The target is the toxin component of a Fic family toxin-antitoxin system from Streptomyces, or possibly one domain of it.

Target sequence: MDLTIDLPWLLELARTQLGDPDVTDWGALEAARARHCFRVMDGLIYDQPHHRAAALFHSLCRVPALEHSNALFGITVAAGYLHASGRTARFTAKEAADLAEQVTAGDVDIRALADTLKEWTERA

The starting binder was a 113-residue nanobody (VHH): DVQLQASGGGSVQAGGSLRLSCVASQNVLSLLSIGWYRQVPGSQRERVALIFLQQIIYAGSVEGRFTISRDNAKNSIYLQMNNLKPEDSAVYYCRAFKLSAYWGQGTQVTVSS

Here is the predicted structure of the unmutated complex.
Amino acid sequence: MDLTIDLPWLLELARTQLGDPDVTDWGALEAARARHCFRVMDGLIYDQPHHRAAALFHSLCRVPALEHSNALFGITVAAGYLHASGRTARFTAKEAADLAEQVTAGDVDIRALADTLKEWTERA
Amino acid sequence: DVQLQASGGGSVQAGGSLRLSCVASQNVLSLLSIGWYRQVPGSQRERVALIFLQQIIYAGSVEGRFTISRDNAKNSIYLQMNNLKPEDSAVYYCRAFKLSAYWGQGTQVTVSS
């Protein structure tokens, strides 16, 4: 099943998990939402749940939408998306912080990010 | 839609304990988050305790006194409230979130001096 999420869903996670930071760039939020579900002619560009989660994660870390906590927002959204897709990721707080820092710094491209997220969904 | 039914409220003296229960109509493991909020008249609802994926988050005012737990076989969560204070008096609501938010009906907790 190809789950897509919307702006209200993103705002709920920011509100409940990040202390309701102000949105400083609404365009950045919409870009992340649009990216994860972007379709060409015959299908989704990001055609697996871990690819769509990576698209959200990467966009939210690289293009800050919130006044603070954008790195944590990226991983929170990605983990939530995967869980809602039936693919719960398992990771430590340190692993999440380290990955989010790497994405924010531009050290991890979306493909490598997707591979990491997939591995985290395969843990027992 | 997720239906939630909260119970376990009541009146106790300060220092006492209560255990709240919330039964969900769906598997609680499929939810993104589930937890407890409370509301005093004239105030906004505030988060008390939440299970978000694999993490538990408490409000600072209840940490060390309240414990949230989950019983997956019964599709239930619980809030064990120990060392209750008059400030804990409120209507307690359970709330679940997956793609949208769902609220249970409230259960009144009253702590007297």

The site was a largely helical surface, including target W9, E12, L13, T16, G80 and H83, bordered by the target's T88 to F91 loop. Numbering is sequential along each chain and follows no antibody scheme. All structures and binding effects here are model predictions, and experiments might disagree. Each step was built on, and compared with, the best design so far, called the parent.

## Step 1: Q54T

Binder Q54, in CDR2, hydrogen-bonded to the backbone of target A89. Incorporating Q54T was predicted to reduce affinity sharply, and the model could no longer place the nanobody reliably. Threonine may have been too short to keep a bond that mattered in this parent.

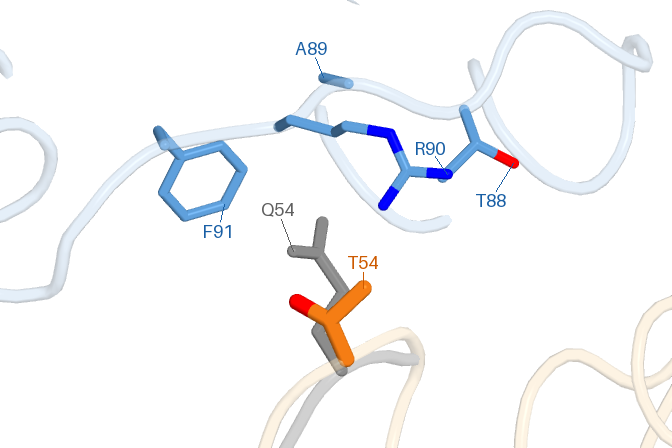
Q54T beside target T88, A89, R90 and F91, with the old side chain gray, the new one orange and target residues blue. These views use one predicted model apiece and draw its polar contacts as dashes; the text follows the consensus of the predictions, so the two can differ.

## Step 2: F52Y/L99R

Binder F52 (CDR2) lay against target L13, Q17 and T76, and L99 (CDR3) against target L3. Relative to the parent, the pair probably bound worse in the model. Both positions kept their partners, and Y52 added a hydrogen bond to the target's T76 backbone. Sheltering a hydroxyl or a charge from water may have cost more than that bond repaid.

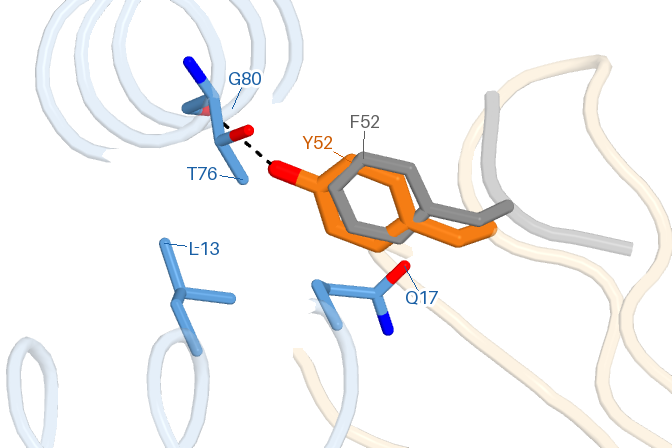
F52Y with target L13, Q17, T76 and G80.

## Step 3: L53K/L99M

Binder L53 (CDR2) rested on target A79 and H83, while L99 met target L3. These replacements appeared to impair predicted binding severely, leaving no dependable docking arrangement. A charged lysine on a mostly nonpolar patch was the likelier culprit, though the methionine could have contributed.

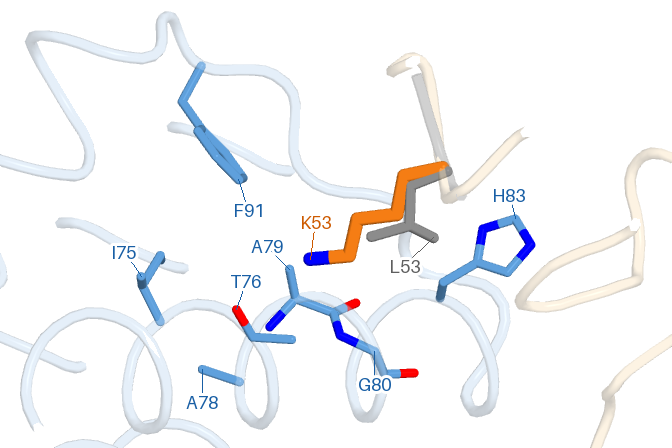
L53K laid onto the parent's pose, near target A79, G80, H83 and F91.

## Step 4: L32F

Binder L32 (CDR1) nestled among target W9, L13, G80 and H83. Judged against the parent, L32F conferred greatly diminished binding in the model, and the complex became uncertain. The hollow over the target's glycine may have been too tight for a rigid ring.

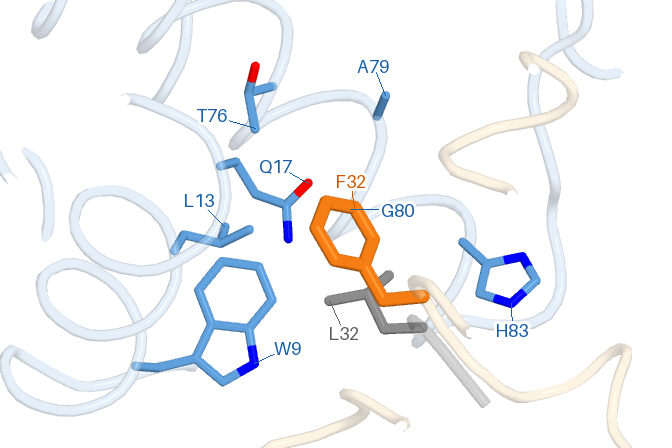
L32F among target W9, L13, G80 and H83.

## Step 5: K98H

Binder K98 (CDR3) made a backbone hydrogen bond with target W9. With K98H, predicted binding held steady, and the parent stayed. Histidine kept the bond and added contact with target A84, suggesting that lysine's charge was dispensable and the extra contact worth little.

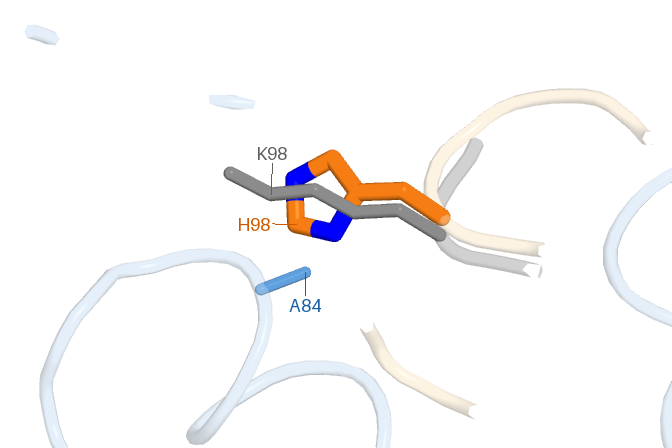
K98H next to target A84.

## Step 6: S30V/F52Y

Binder S30 (CDR1) only grazed target H83, while F52 contacted target L13, Q17 and T76. The modelled interface after S30V/F52Y was plausibly less stable. Valine remained marginal, and tyrosine again bonded to the target's T76 backbone. Two losses sharing F52Y cast suspicion on the hydroxyl, although it was never tested alone.

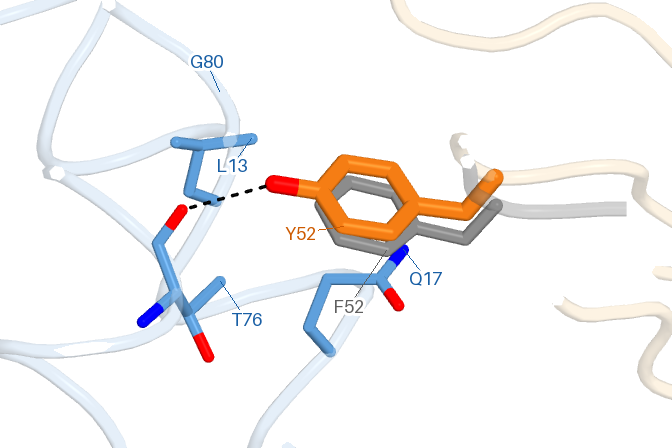
F52Y with target L13, Q17, T76 and G80.

## Step 7: L99W

Binder L99 leaned on target L3. Incorporating L99W was predicted to weaken affinity greatly, and no trustworthy complex emerged. The indole was perhaps too large to fit there without displacing CDR3.

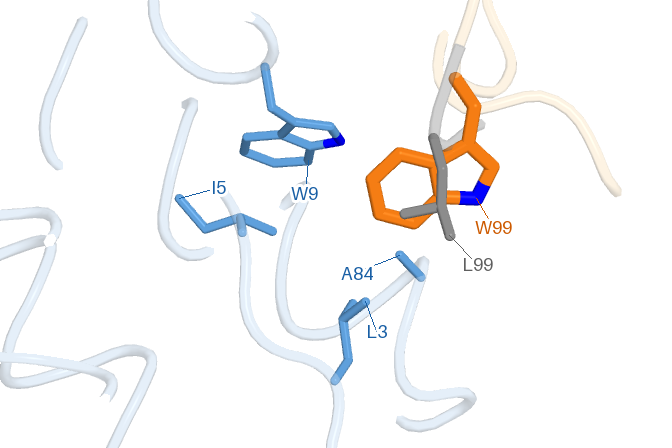
L99W near target L3, I5, W9 and A84.

## Step 8: F52H/K98Y

Binder F52 covered target L13, Q17 and T76, and K98 had its backbone bond with target W9. Relative to the parent, this variant probably bound far worse in the model, which found no convincing placement. Histidine's smaller, more polar ring may have covered that patch poorly, but tyrosine at 98 could also have interfered.

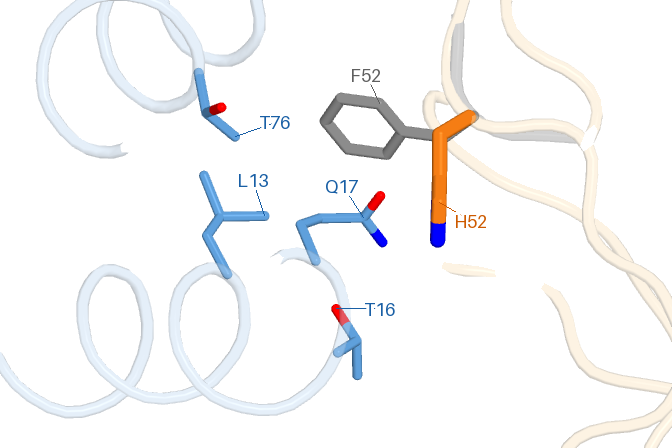
F52H laid onto the parent's pose, with target L13, T16, Q17 and T76.

## Step 9: L32I/K98R

Binder L32 touched target W9, L13, G80 and H83, and K98 bonded to target W9. The two replacements appeared to improve predicted binding, and this design became the parent. I32 kept target W9 and G80 but traded L13 and H83 for A84. R98 retained the W9 bond, lay against target A84 and hydrogen-bonded to its backbone. Isoleucine's branching may have suited the hollow, or arginine may have secured the helix, but their shares could not be separated.

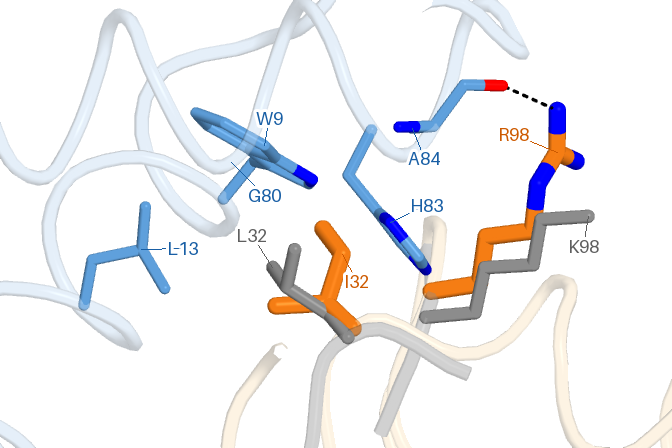
L32I/K98R with target W9, L13, G80, H83 and A84.

## Step 10: R95W/F97M

In CDR3, binder R95 formed a salt bridge with target E12, close to the like charge of target R15. Binder F97 now contacted target W9, E12 and L13. Judged against the parent, R95W/F97M conferred diminished predicted binding.

W95 hydrogen-bonded to target E12 and lay against E12 and T16, while M97 kept the phenylalanine's partners. Binder I32 regained target L13 and H83, and R98 stopped packing against target A84. Losing the salt bridge or the aromatic ring at 97 may have outweighed any relief from charge repulsion.

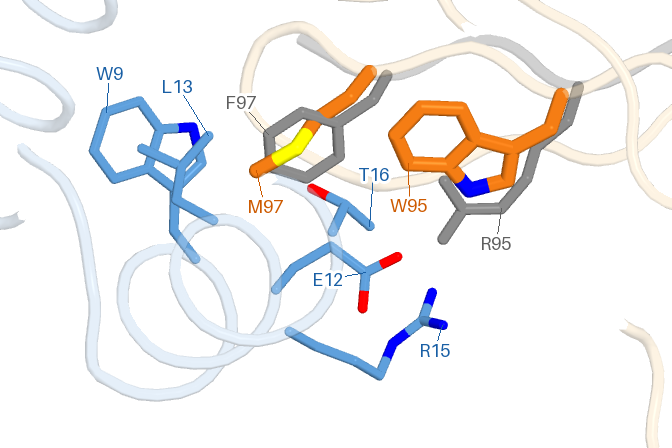
R95W/F97M with target W9, E12, L13, R15 and T16.

## Step 11: Q54E

By now, binder Q54 only brushed target T88, A89 and R90. With Q54E, computed binding stayed about level, so the parent was kept. Glutamate formed a salt bridge with target R90, but such pairs at an interface edge often gain little over being hydrated.

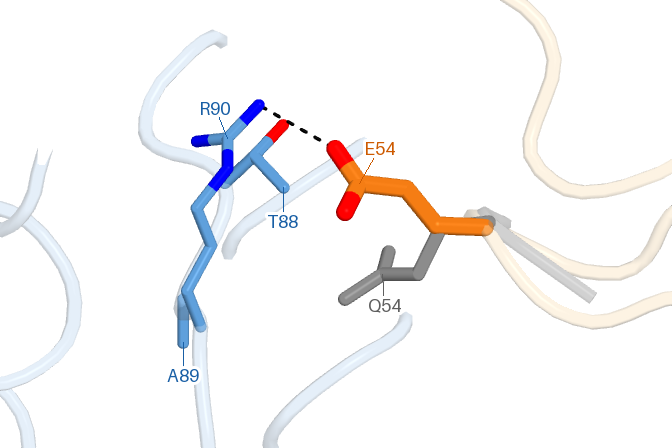
Q54E beside target T88, A89 and R90.

## Step 12: I32S/R98E

Binder I32 sat against target W9, G80 and A84, and R98 engaged target W9 and A84. The modelled interface after I32S/R98E was plausibly far less stable, with no reliable binding geometry. Serine would leave the hollow underfilled, and glutamate cannot donate a hydrogen bond to a backbone carbonyl as arginine can. Either might explain the loss.

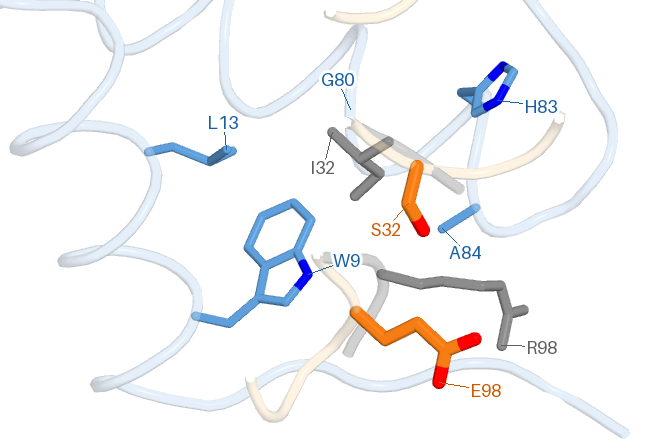
I32S/R98E laid onto the parent's pose, with target W9, L13, G80, H83 and A84.

## Step 13: L31F

Binder L31 (CDR1) hydrogen-bonded through its backbone to target H83. Incorporating L31F was predicted to boost affinity, and it was carried forward. The bond remained, the ring gained no target partner, and binder F97 lost contact with target L13. The contacts did not explain the gain, though the ring might have steadied CDR1.

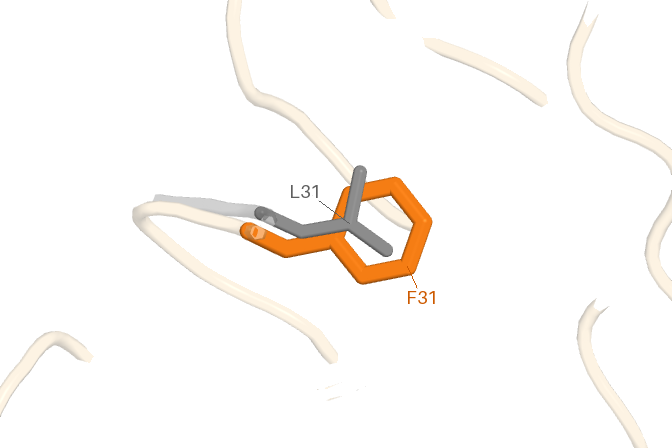
L31F, with no target residue close enough to be drawn.

## Step 14: L29I/L53F

Binder L29 (CDR1) also made a backbone bond to target H83, and L53 now rested on target A79, G80 and H83. Relative to the parent, L29I/L53F probably bound much worse in the model, which could not settle on an orientation. Phenylalanine may have crowded the target helix, or branching at 29 may have distorted CDR1.

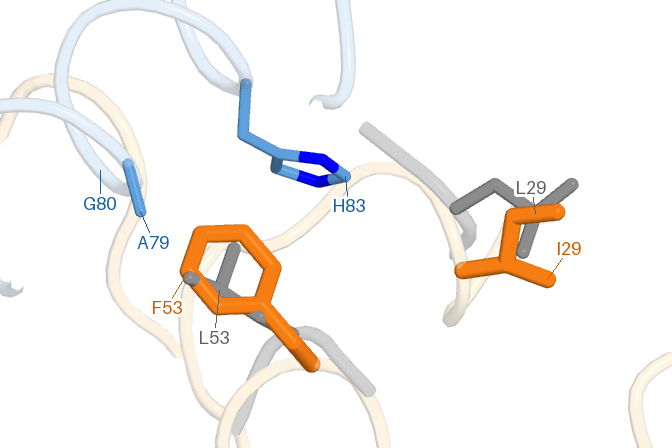
L29I/L53F with target A79, G80 and H83.

## Step 15: L53I/Q55F

Binder L53 contacted target A79, G80 and H83, whereas Q55 (CDR2) had no consistent partner. The pair appeared to improve predicted binding and became the parent. I53 kept target A79 and H83, and F55 reached target F91. Target L13 regained contact with binder F97 and lost it with F52. The new aromatic pairing was an appealing explanation, but neither replacement was tested alone.

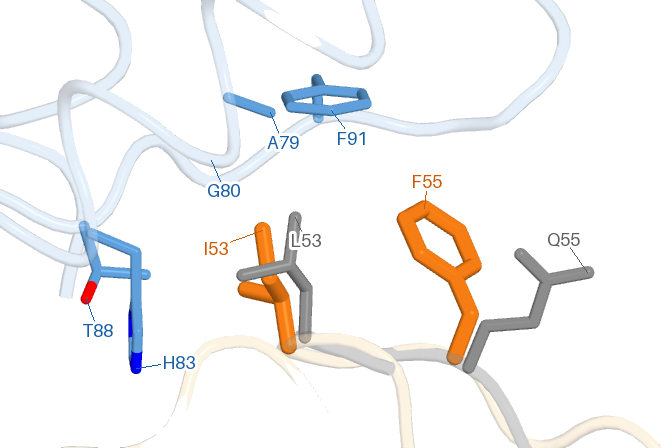
L53I/Q55F with target A79, G80, H83, T88 and F91.

## Step 16: Q54T

Binder Q54 made only glancing contact with target A89, R90 and F91. Judged against the parent, Q54T conferred essentially no change in predicted binding and was not kept. Threonine skimmed target T88 and R90. Unlike in step 1, there was no hydrogen bond to lose, and the accumulated replacements may have made this position dispensable.

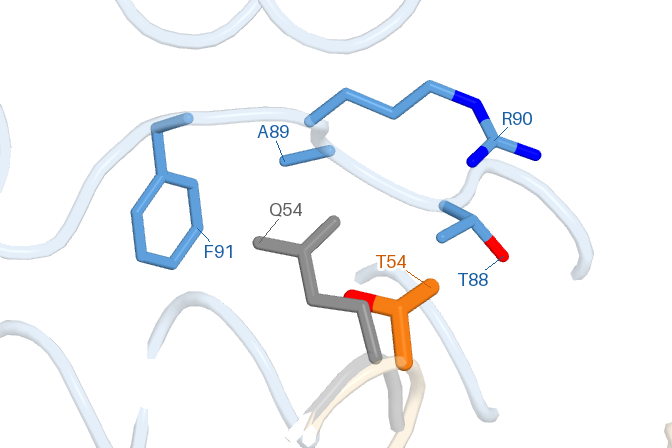
Q54T beside target T88, A89, R90 and F91.

## The resulting design

The best design came from step 15 and carried L31F/L32I/L53I/Q55F/K98R. It had a confidently modelled interface and was predicted to bind far better than the start.

Final sequence: DVQLQASGGGSVQAGGSLRLSCVASQNVLSFISIGWYRQVPGSQRERVALIFIQFIIYAGSVEGRFTISRDNAKNSIYLQMNNLKPEDSAVYYCRAFRLSAYWGQGTQVTVSS

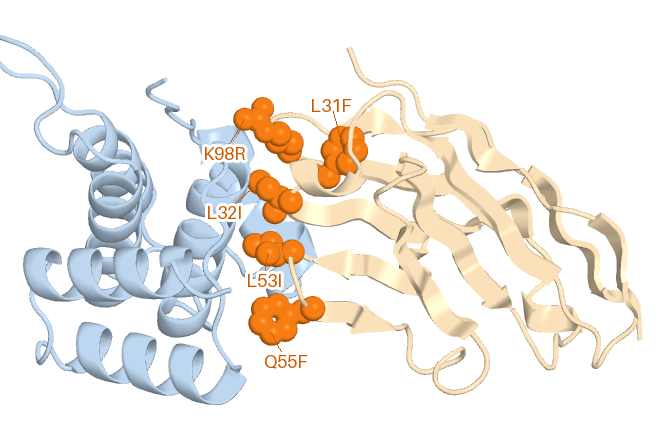
The final complex, with the target pale blue, the binder pale orange and side chains that differ from the start as orange spheres.

## What this target wants

The predictions favored close-fitting hydrophobic side chains along the target helices: isoleucine at binder 32 against target W9, G80 and A84, isoleucine at 53 against target A79 and H83, and leucine at 99 against target L3. They favored phenylalanine at binder 52 over target Q17 and T76, at 97 over target W9, E12 and L13, and at 55 beside target F91. Phenylalanine also helped at binder 31, for unclear reasons.

The favored polar anchors were binder R95 with target E12, and R98 with target W9 and A84. Backbone bonds from binder 29 and 31 to target H83, and the bond from framework R47 to the target's T16 backbone, were present at both start and finish.

The predictions argued most clearly against large rings at binder 32 and 99. More tentatively, since these came in pairs, they disfavored polar or charged replacements at 32, 52, 53 and 99, a ring at 53 and an acid at 98. Binder 54 tolerated change only in parents where it had already lost its hydrogen bond, and even a new salt bridge there brought no predicted gain.